Designing a minibinder against a PAS domain S-box protein

The surface the binder covers is a helical stretch and its neighboring loops on a PAS domain S-box protein from a Betaproteobacteria bacterium. It presents a mixture of nonpolar and charged side chains. All structures and binding effects here are computed predictions, which only experiments could confirm.

Target sequence: MAEPRTTWLLATVNAVRDTMIRRLEERALDPEVERDVQLALEEIETMWEELAGQAQLLELEHARYRDFFEHAPDAYAVTDEGCNVREANLAFAELLGVVRADLLGKPLARFVAEPERVALLSNLMRAVEDATGPLTWRSRLLCPSGKAIEGIFSVRAIPLHKSGVAGLCWLFRAD

Starting binder: SLEARLRLAKKFLKTASKQLDRFIKRKAETGDDALDEKIEDAKINQGAFIKYVRQLKAAIKAANQ

Modelled complex:
Amino acid sequence: MAEPRTTWLLATVNAVRDTMIRRLEERALDPEVERDVQLALEEIETMWEELAGQAQLLELEHARYRDFFEHAPDAYAVTDEGCNVREANLAFAELLGVVRADLLGKPLARFVAEPERVALLSNLMRAVEDATGPLTWRSRLLCPSGKAIEGIFSVRAIPLHKSGVAGLCWLFRAD
Amino acid sequence: SLEARLRLAKKFLKTASKQLDRFIKRKAETGDDALDEKIEDAKINQGAFIKYVRQLKAAIKAANQ
């Protein structure tokens, strides 16, 4: 897989630095100009090291979250407010007998037994309207195979730090 | 409130309906059979919102009696 955004930034900074160094060497410049350019290159290198360090810490934290979510023993999914699946962990995919890719971008209602779909949306809207706590109810998942799985859904809105709802977190515990 | 829930539900029903229409139009333009599943999924989502909106309207009418 291609390297993350941090790798692209590193390559870009290094290319600019190399170009500047080569131009300095070609011109045999006034010592005062050479010193000023060298100081600027040192400042750029320092800024780059700080940015690269911050990006690495963020990437490590993101990877830790992704591993924790992906391998959680309970079936978790995240949807937008329109009930479209943004994320689903391994347990959710395994429960439905599909790969993760088959869940993404689809409405969660697709995987819920038809008689249960209105309750799903009712609880979604309640969670969006009033983000105070998890809502829990009995429901049935519908696997693409046609098999129904009885269990308990829980849903909680994920608040935005500014305002509104970033999405909804869903848990399903099979009986 | 029931009225706030209805307003939000109508917003998402409108979005779901537009998504269904876009997939139907794209299928007509391209003939791409992969869009059949997307159309079916979008119909499921739209249908669920239609039923929910209907139930909310009935609940509001009952509460106003």
């Amino acid at each position: 897989m291609a390297e993350p955004r941090t790798t692209w930034l590193l390559a870009t900074v290094n290319a600019v630095r190399d170009t500047m160094i080569r131009r300095l060497e070609e011109r045999a410049l006034d010592p005062e100009v050479e010193r000023d350019v060298q100081l600027a290159l040192e400042e750029i290198e320092t800024m780059w090291e700080e940015l690269a360090g911050q990006a690495q810490l963020l990437e490590l934290e993101h990877a830790r979250y992704r591993d924790f979510f992906e391998h959680a023993p309970d079936a978790y999914a995240v949807t937008d407010e329109g009930c479209n699946v943004r994320e689903a962990n391994l347990a959710f995919a395994e429960l439905l007998g599909v790969v993760r890719a088959d869940l993404l971008g689809k409405p969660l209602a697709r995987f819920v037994a038809e008689p249960e779909r209105v309750a799903l949306l009712s609880n979604l809207m309640r969670a969006v309207e009033d983000a105070t706590g998890p809502l829990t109810w009995r429901s049935r998942l519908l696997c693409p195979s046609g098999k129904a799985i009885e269990g308990i859904f829980s849903v909680r809105a994920i608040p935005l730090h500014k305002s509104g709802v970033a999405g909804l977190c869903w848990l399903f515990r099979a009986d | 409130s029931l009225e706030a829930r209805l307003r939000l539900a109508k917003k998402f029903l409108k979005t779901a309906s537009k998504q269904l229409d876009r997939f139907i139009k794209r299928k007509a333009e391209t003939g791409d059979d992969a869009l059949d599943e997307k159309i079916e999924d979008a119909k499921i989502n739209q249908g669920a919102f239609i039923k929910y909106v209907r139930q909310l309207k009935a609940a509001i009418k009952a509460a106003n009696q």

The binder has 65 residues and meets the target mainly through two helices. Every swap is in the binder, and every residue numbered 81 or higher belongs to the target. Each candidate is built from the running best, initially the starting binder, and compared with it.

1. Q: L8, in the first helix, rests against target M125 and V128, while E37, in the second, forms a salt bridge with K106. What do L8Q and E37A do together? A: The pair is predicted to be deleterious and is set aside. Q8 reaches M125 but not V128, and A37 makes no lasting contact. A polar amide probably suits this nonpolar spot less well than leucine, though the lost salt bridge could also contribute.

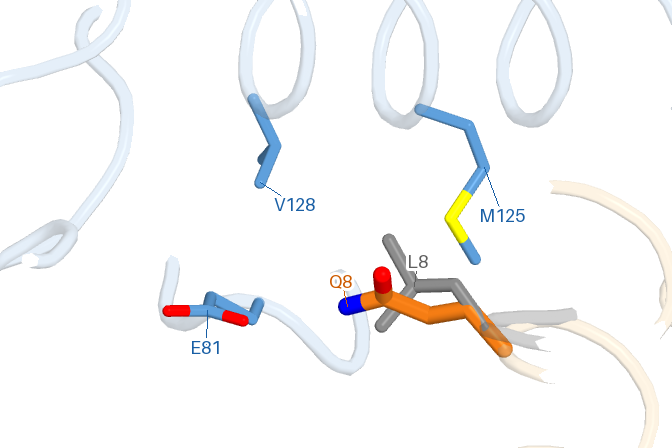
L8Q beside target E81, M125 and V128, with the old side chain gray, the new one orange and target residues blue. Each close-up shows one of several predicted models, with close polar atoms joined by dashes; some don't hold up in repeat predictions, and the text doesn't count them.

2. Q: E37 pairs with K106, and F49, in the second helix, lies against L121 and M125. How does a candidate with E37D and F49M fare? A: It is predicted to be neutral, so the running best stands. The shorter D37 loses the salt bridge, while M49 keeps both nonpolar partners. Nearby, A48 gains R117, N45 leaves P107 and Y52 leaves L121. The bridge to K106 may be worth little, and methionine seems a passable substitute for the ring.

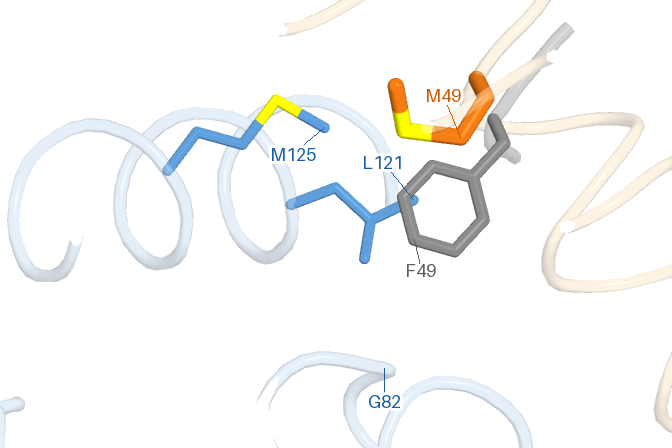
F49M with target G82, L121 and M125.

3. Q: In the second helix, I44 nestles against A109, R110 and R117, and K51 pairs with E114 while touching V118. What follows from I44R with K51M? A: The predicted effect is strongly deleterious, and neither swap is kept. The model finds no reliable placement for the binder. Arginine would bring positive charge between two target arginines, and methionine would remove the charge facing E114, so either could be responsible.

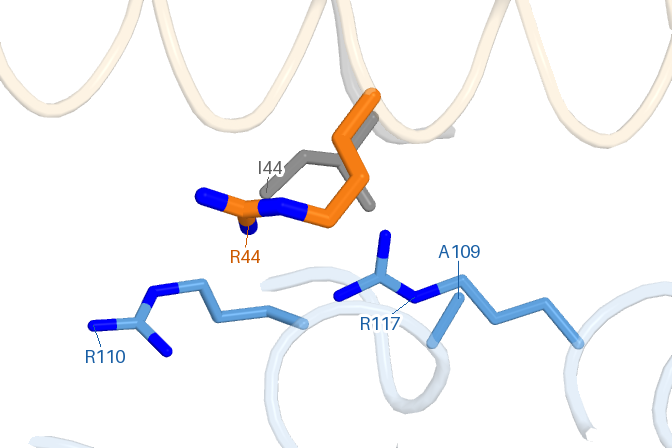
I44R laid onto the earlier design's pose, near target A109, R110 and R117.

4. Q: R5, in the first helix, forms a salt bridge with E129 and lies against the like-charged R126. K51 contacts E114 and V118. What happens with R5Y and K51Y? A: This candidate is predicted to be severely deleterious and is dropped. Its position on the target is too uncertain to assign contacts. Tyrosine cannot replace either salt bridge and is bulkier than the flexible chains it displaces, but the two effects cannot be separated here.

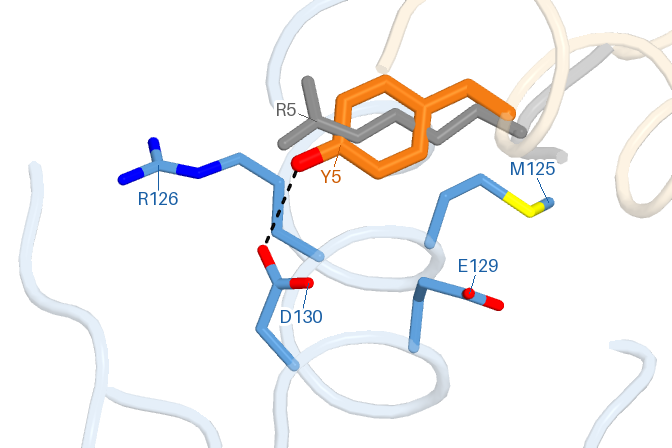
R5Y with target M125, R126, E129 and D130.

5. Q: F12, in the first helix, touches E81, G82 and M125. D41, in the second, sits against P107 and forms a salt bridge with R110. What is the effect of F12M with D41F? A: A large deleterious effect is predicted, leaving the running best unchanged. No dependable complex emerges. Phenylalanine at 41 puts a big neutral ring where a small acid complemented R110, a plausible cause, although losing the ring at 12 may matter too.

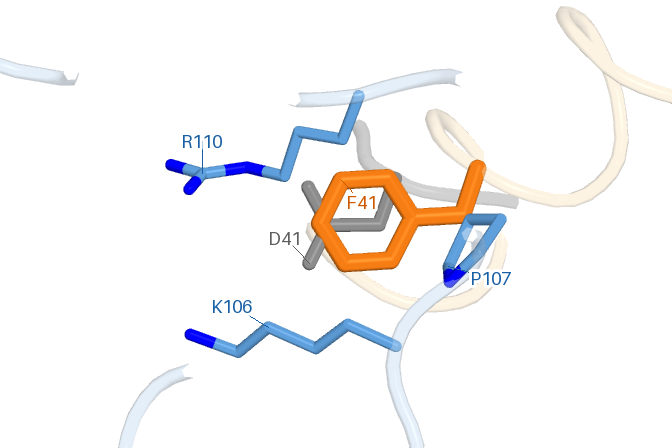
D41F with target K106, P107 and R110.

6. Q: F12 meets the E81–G82 loop and M125, and K51 meets E114 and V118. How do F12H and K51R compare? A: Together they are predicted to be beneficial, and this candidate becomes the running best. H12 keeps the old neighbors and adds a hydrogen bond to the E81 backbone. R51 retains the E114 salt bridge but leaves V118, and F49 now reaches G82. Histidine may suit the loop because it is both a flat ring and a hydrogen bond donor, but this pair alone cannot assign the credit.

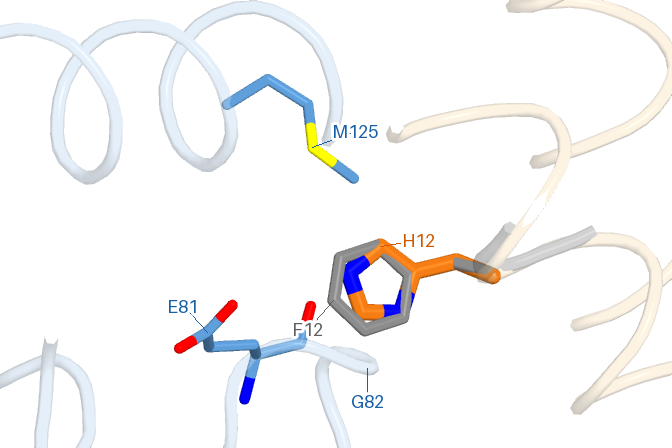
F12H with target E81, G82 and M125.

7. Q: F49 now touches G82, L121 and M125, while Y52, in the second helix, spreads over V118, L121, S122 and M125. What do F49L and Y52R do? A: They are predicted to be strongly deleterious and are not carried forward. The binder no longer has a well-defined place on the target. Both rings covering L121 and M125 are gone, and one gives way to a charge, which probably fits this largely nonpolar patch poorly.

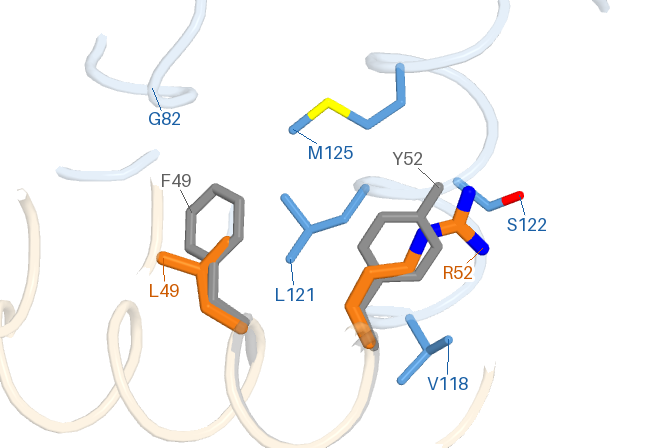
Y52R and F49L laid onto the earlier design's pose, with target G82, V118, L121, S122 and M125.

8. Q: H12 hydrogen bonds to the E81 backbone and touches G82 and M125. What if H12F restores the original residue while R51 stays? A: The reversal is predicted to be highly deleterious, so H12 remains. F12 touches E81 and M125 but loses G82 and the hydrogen bond. N45 gains a hydrogen bond to the G82 backbone, and R5 rests less closely on E129. This single swap shows that histidine matters in the model, probably through its bond to the loop, and that K51R alone does not account for the gain in candidate 6.

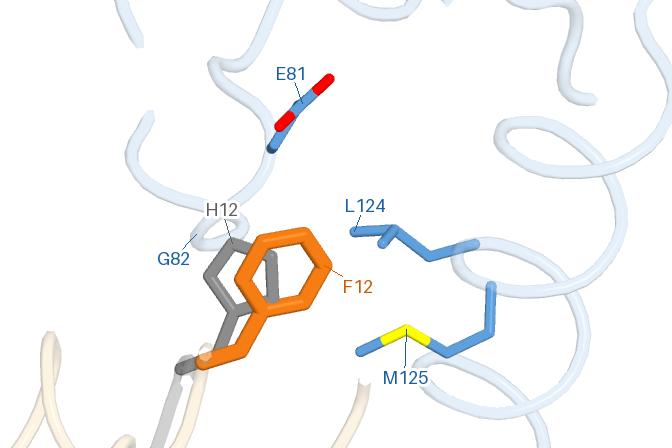
H12F with target E81, G82, L124 and M125.

9. Q: Y52 covers V118, L121, S122 and M125. What does Y52H do by itself? A: Its predicted effect is severely deleterious, and tyrosine stays. The model cannot settle on a binding arrangement. Histidine is smaller and more polar, so it probably covers this patch less well. The side chain favored beside the loop at position 12 does not transfer to this helical surface.

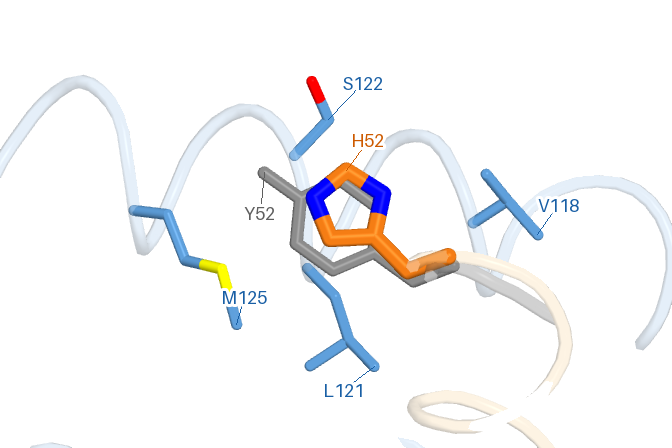
Y52H with target V118, L121, S122 and M125.

10. Q: E37 pairs with K106, and F49 contacts G82, L121 and M125. What comes of E37L with F49Y? A: The combination is predicted to be beneficial, and both swaps enter the running best. L37 has no persistent target contact. Y49 keeps L121, leaves M125 and hydrogen bonds to the G82 backbone. That bond is a plausible source of the gain, though leucine could also help by favoring the binder's helix. The K106 salt bridge appears dispensable.

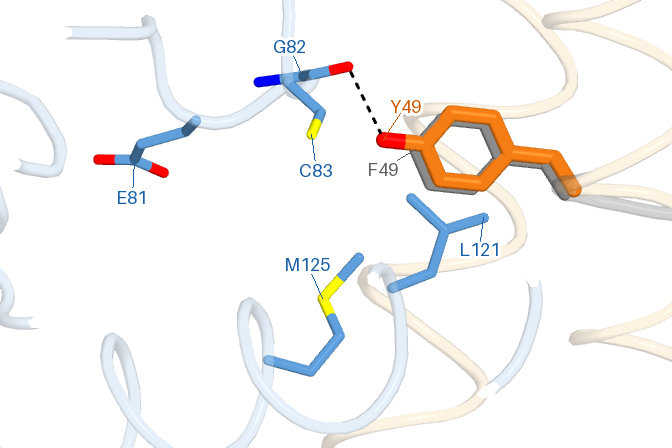
F49Y with target E81, G82, C83, L121 and M125.

11. Q: A9, in the first helix, only grazes M125, and E40, in the second, only grazes R110. How does the design respond to A9Q and E40R? A: The prediction is strongly deleterious, and both are discarded. Q9 still just brushes M125, but R40 puts a positive charge near R110. H12 loses G82 and its hydrogen bond to E81, and S1 loses a backbone hydrogen bond to E129. Charge repulsion may shift the binder, although the larger side chain at 9 could also disturb it.

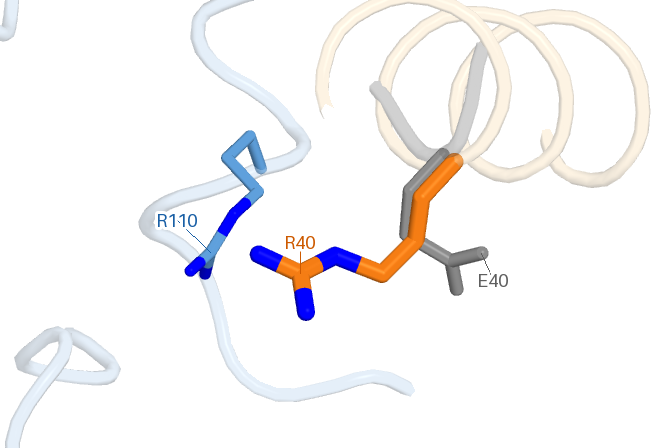
E40R with target R110.

12. Q: R51 forms a salt bridge with E114. What does R51Y do alone? A: It is predicted to be highly deleterious, so arginine is retained. No trustworthy placement is found for this candidate. A bulky, uncharged ring seems ill suited to this spot beside E114, which may also explain part of the result for candidate 4.

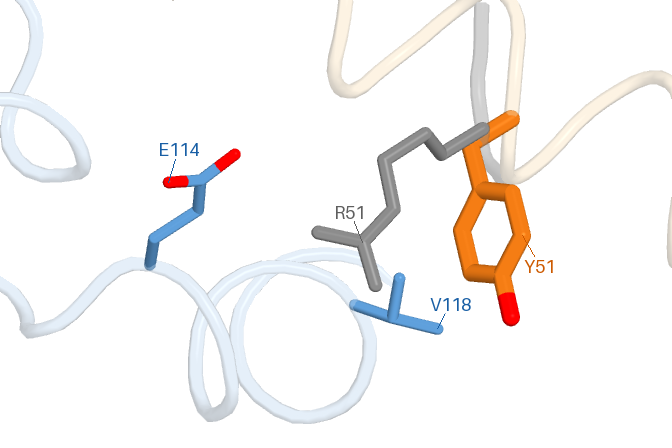
R51Y with target E114 and V118.

13. Q: R5 lies against E129 and forms a salt bridge with it, close to R126, while A9 skims M125. What is the result of R5K with A9S? A: These swaps are predicted to be strongly deleterious and are left behind. K5 keeps the salt bridge but lies less snugly on E129, and S9 hardly meets M125. H12 loses M125, and Y52 loses V118. Arginine's broad tip may fit better, or serine may weaken the helix, but the contacts do not clearly explain so large a loss.

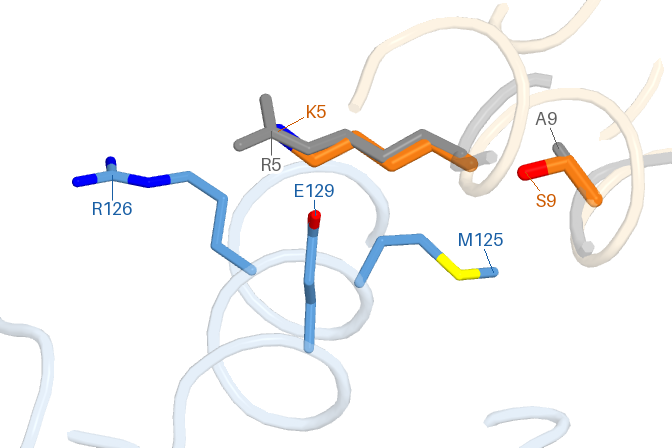
R5K and A9S with target M125, R126 and E129.

14. Q: Y49 hydrogen bonds to the G82 backbone and touches L121, and R51 pairs with E114. How do Y49F and R51I fare? A: A large deleterious effect is predicted, and the running best holds. F49 contacts L121 and M125, I51 contacts V118, and A48 gains L121. However, the G82 hydrogen bond and E114 salt bridge vanish, and H12 loses G82 and its bond to E81. The added nonpolar contact apparently cannot make up for these losses, though neither swap is isolated.

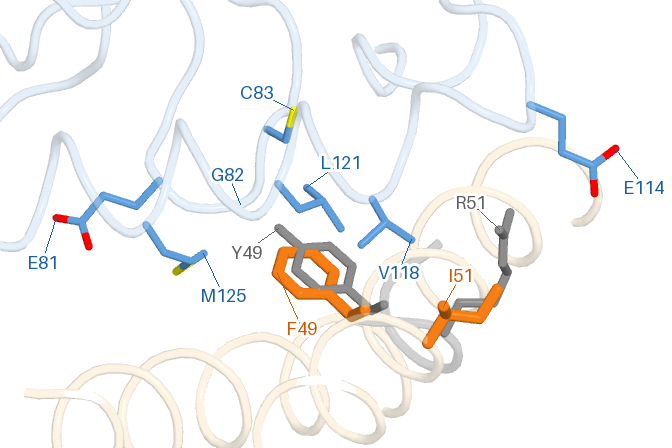
Y49F and R51I with target E81, G82, C83, E114, V118, L121 and M125.

15. Q: Y49 links the G82 backbone with L121. What happens with Y49W alone? A: Tryptophan is predicted to be beneficial and joins the running best. W49 gives up the hydrogen bond but spans G82, L121 and M125, while Y52 loses V118. The larger ring probably fills the space between the target's loop and helix more fully, so a hydrogen bond is not required at this position.

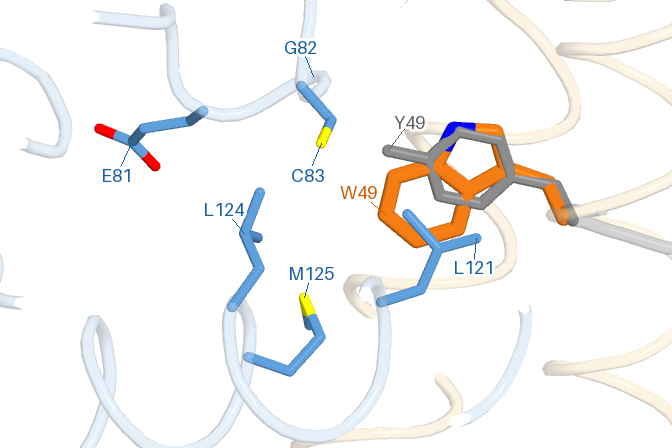
Y49W with target E81, G82, C83, L121, L124 and M125.

16. Q: S1, at the binder's nonhelical tip, hydrogen bonds through its backbone to E129. What does S1G change? A: The swap is predicted to be neutral, and serine stays. G1 makes the same bond. Because that interaction uses the main chain, the serine side chain probably contributes little.

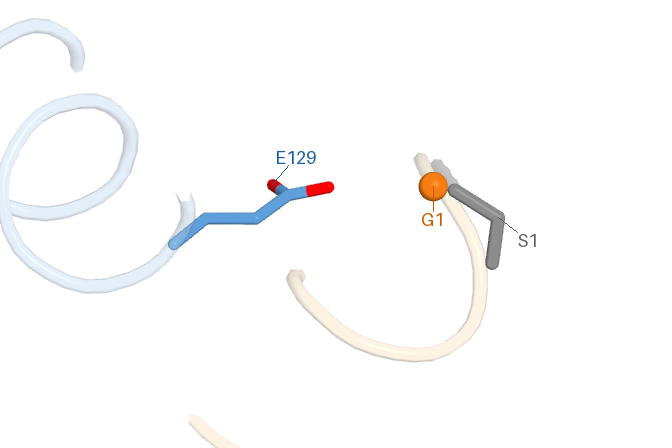
S1G with target E129.

17. Q: S1 bonds to E129, and W49 covers G82, L121 and M125. What follows from S1M with W49F? A: This pair is predicted to be severely deleterious and is not adopted. M1 rests against E129 without the backbone hydrogen bond. F49 touches the same residues as tryptophan, but with a smaller ring. Reduced coverage would fit the earlier results at 49, although the lost bond at the tip may share responsibility.

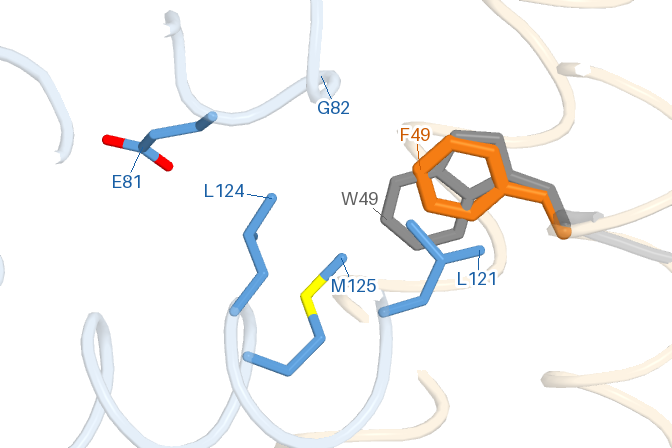
W49F with target E81, G82, L121, L124 and M125.

18. Q: D41 touches P107 and pairs with R110, while I44 sits against A109, R110 and R117. What do D41S and I44M do? A: The predicted outcome is strongly deleterious, so both original residues remain. S41 makes only glancing contact with P107 and R110, as does M44 with R110 and R117. S1 also loses its bond to E129. Serine lacks the charge and methionine lacks the branched shape, and together they appear to loosen this end of the interface.

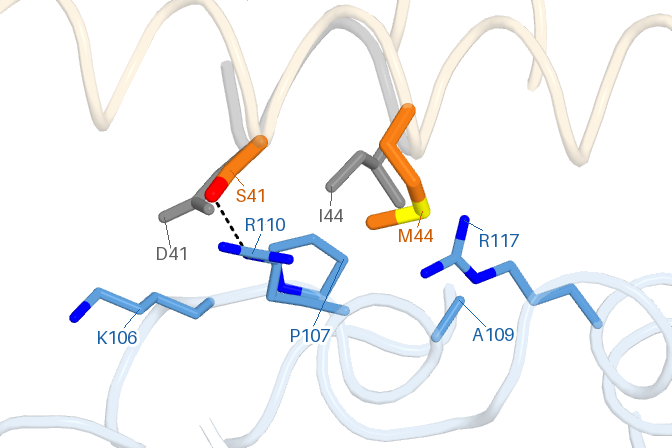
D41S and I44M with target K106, P107, A109, R110 and R117.

19. Q: R51 forms its salt bridge with E114, and Q55, farther along the second helix, brushes V118. What is the effect of R51E with Q55N? A: The pair is predicted to be neutral, and the running best is unchanged. E51 trades the salt bridge for contact with V118, which N55 still only brushes. R5 gains M125 and moves away from R126, while I44 loses R117. The E114 bridge therefore seems inessential. Position 51 may simply prefer a flexible, charged side chain to methionine, isoleucine or tyrosine, though the contacts do not show why.

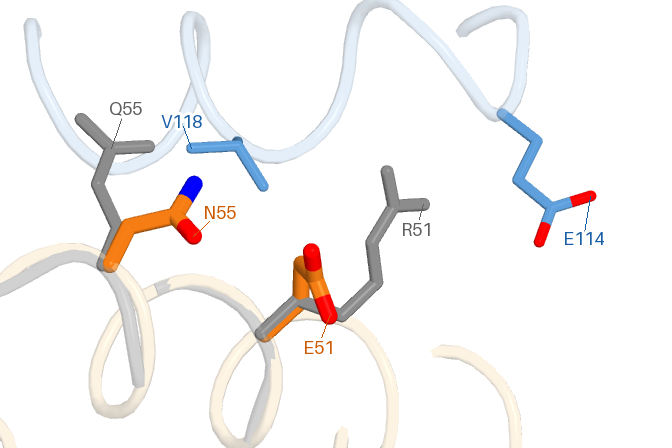
R51E and Q55N with target E114 and V118.

The overall best is candidate 15, which carries F12H, E37L, F49W and K51R relative to the start. It is predicted to bind far better than the starting binder, and its modelled interface is well defined.

Final binder: SLEARLRLAKKHLKTASKQLDRFIKRKAETGDDALDLKIEDAKINQGAWIRYVRQLKAAIKAANQ

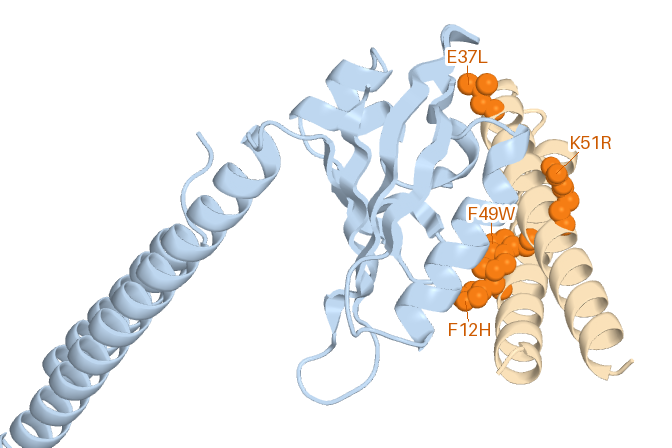
The whole final complex, with the target pale blue, the binder pale orange and side chains that differ from the start as orange spheres.

For this target, the predictions favor large aromatic side chains over L121 and M125: tryptophan at binder position 49, which also reaches G82, and tyrosine at 52. They favor histidine at 12, where it can hydrogen bond to the E81 backbone. These preferences each have support from a single swap.

Paired swaps give less certain support for keeping L8 against M125, R5 against E129, the acidic D41 facing R110 and the branched I44 among A109, R110 and R117. Position 51 does best with a flexible, charged residue, and the salt bridge from position 37 to K106 can be spared. Serine or glycine at position 1 preserves the backbone bond to E129.

The predictions argue against histidine at 52, phenylalanine at 12 and tyrosine at 51. More tentatively, they suggest avoiding other nonpolar residues at 51, smaller rings at 49 and added positive charge near the target's R110 and R117.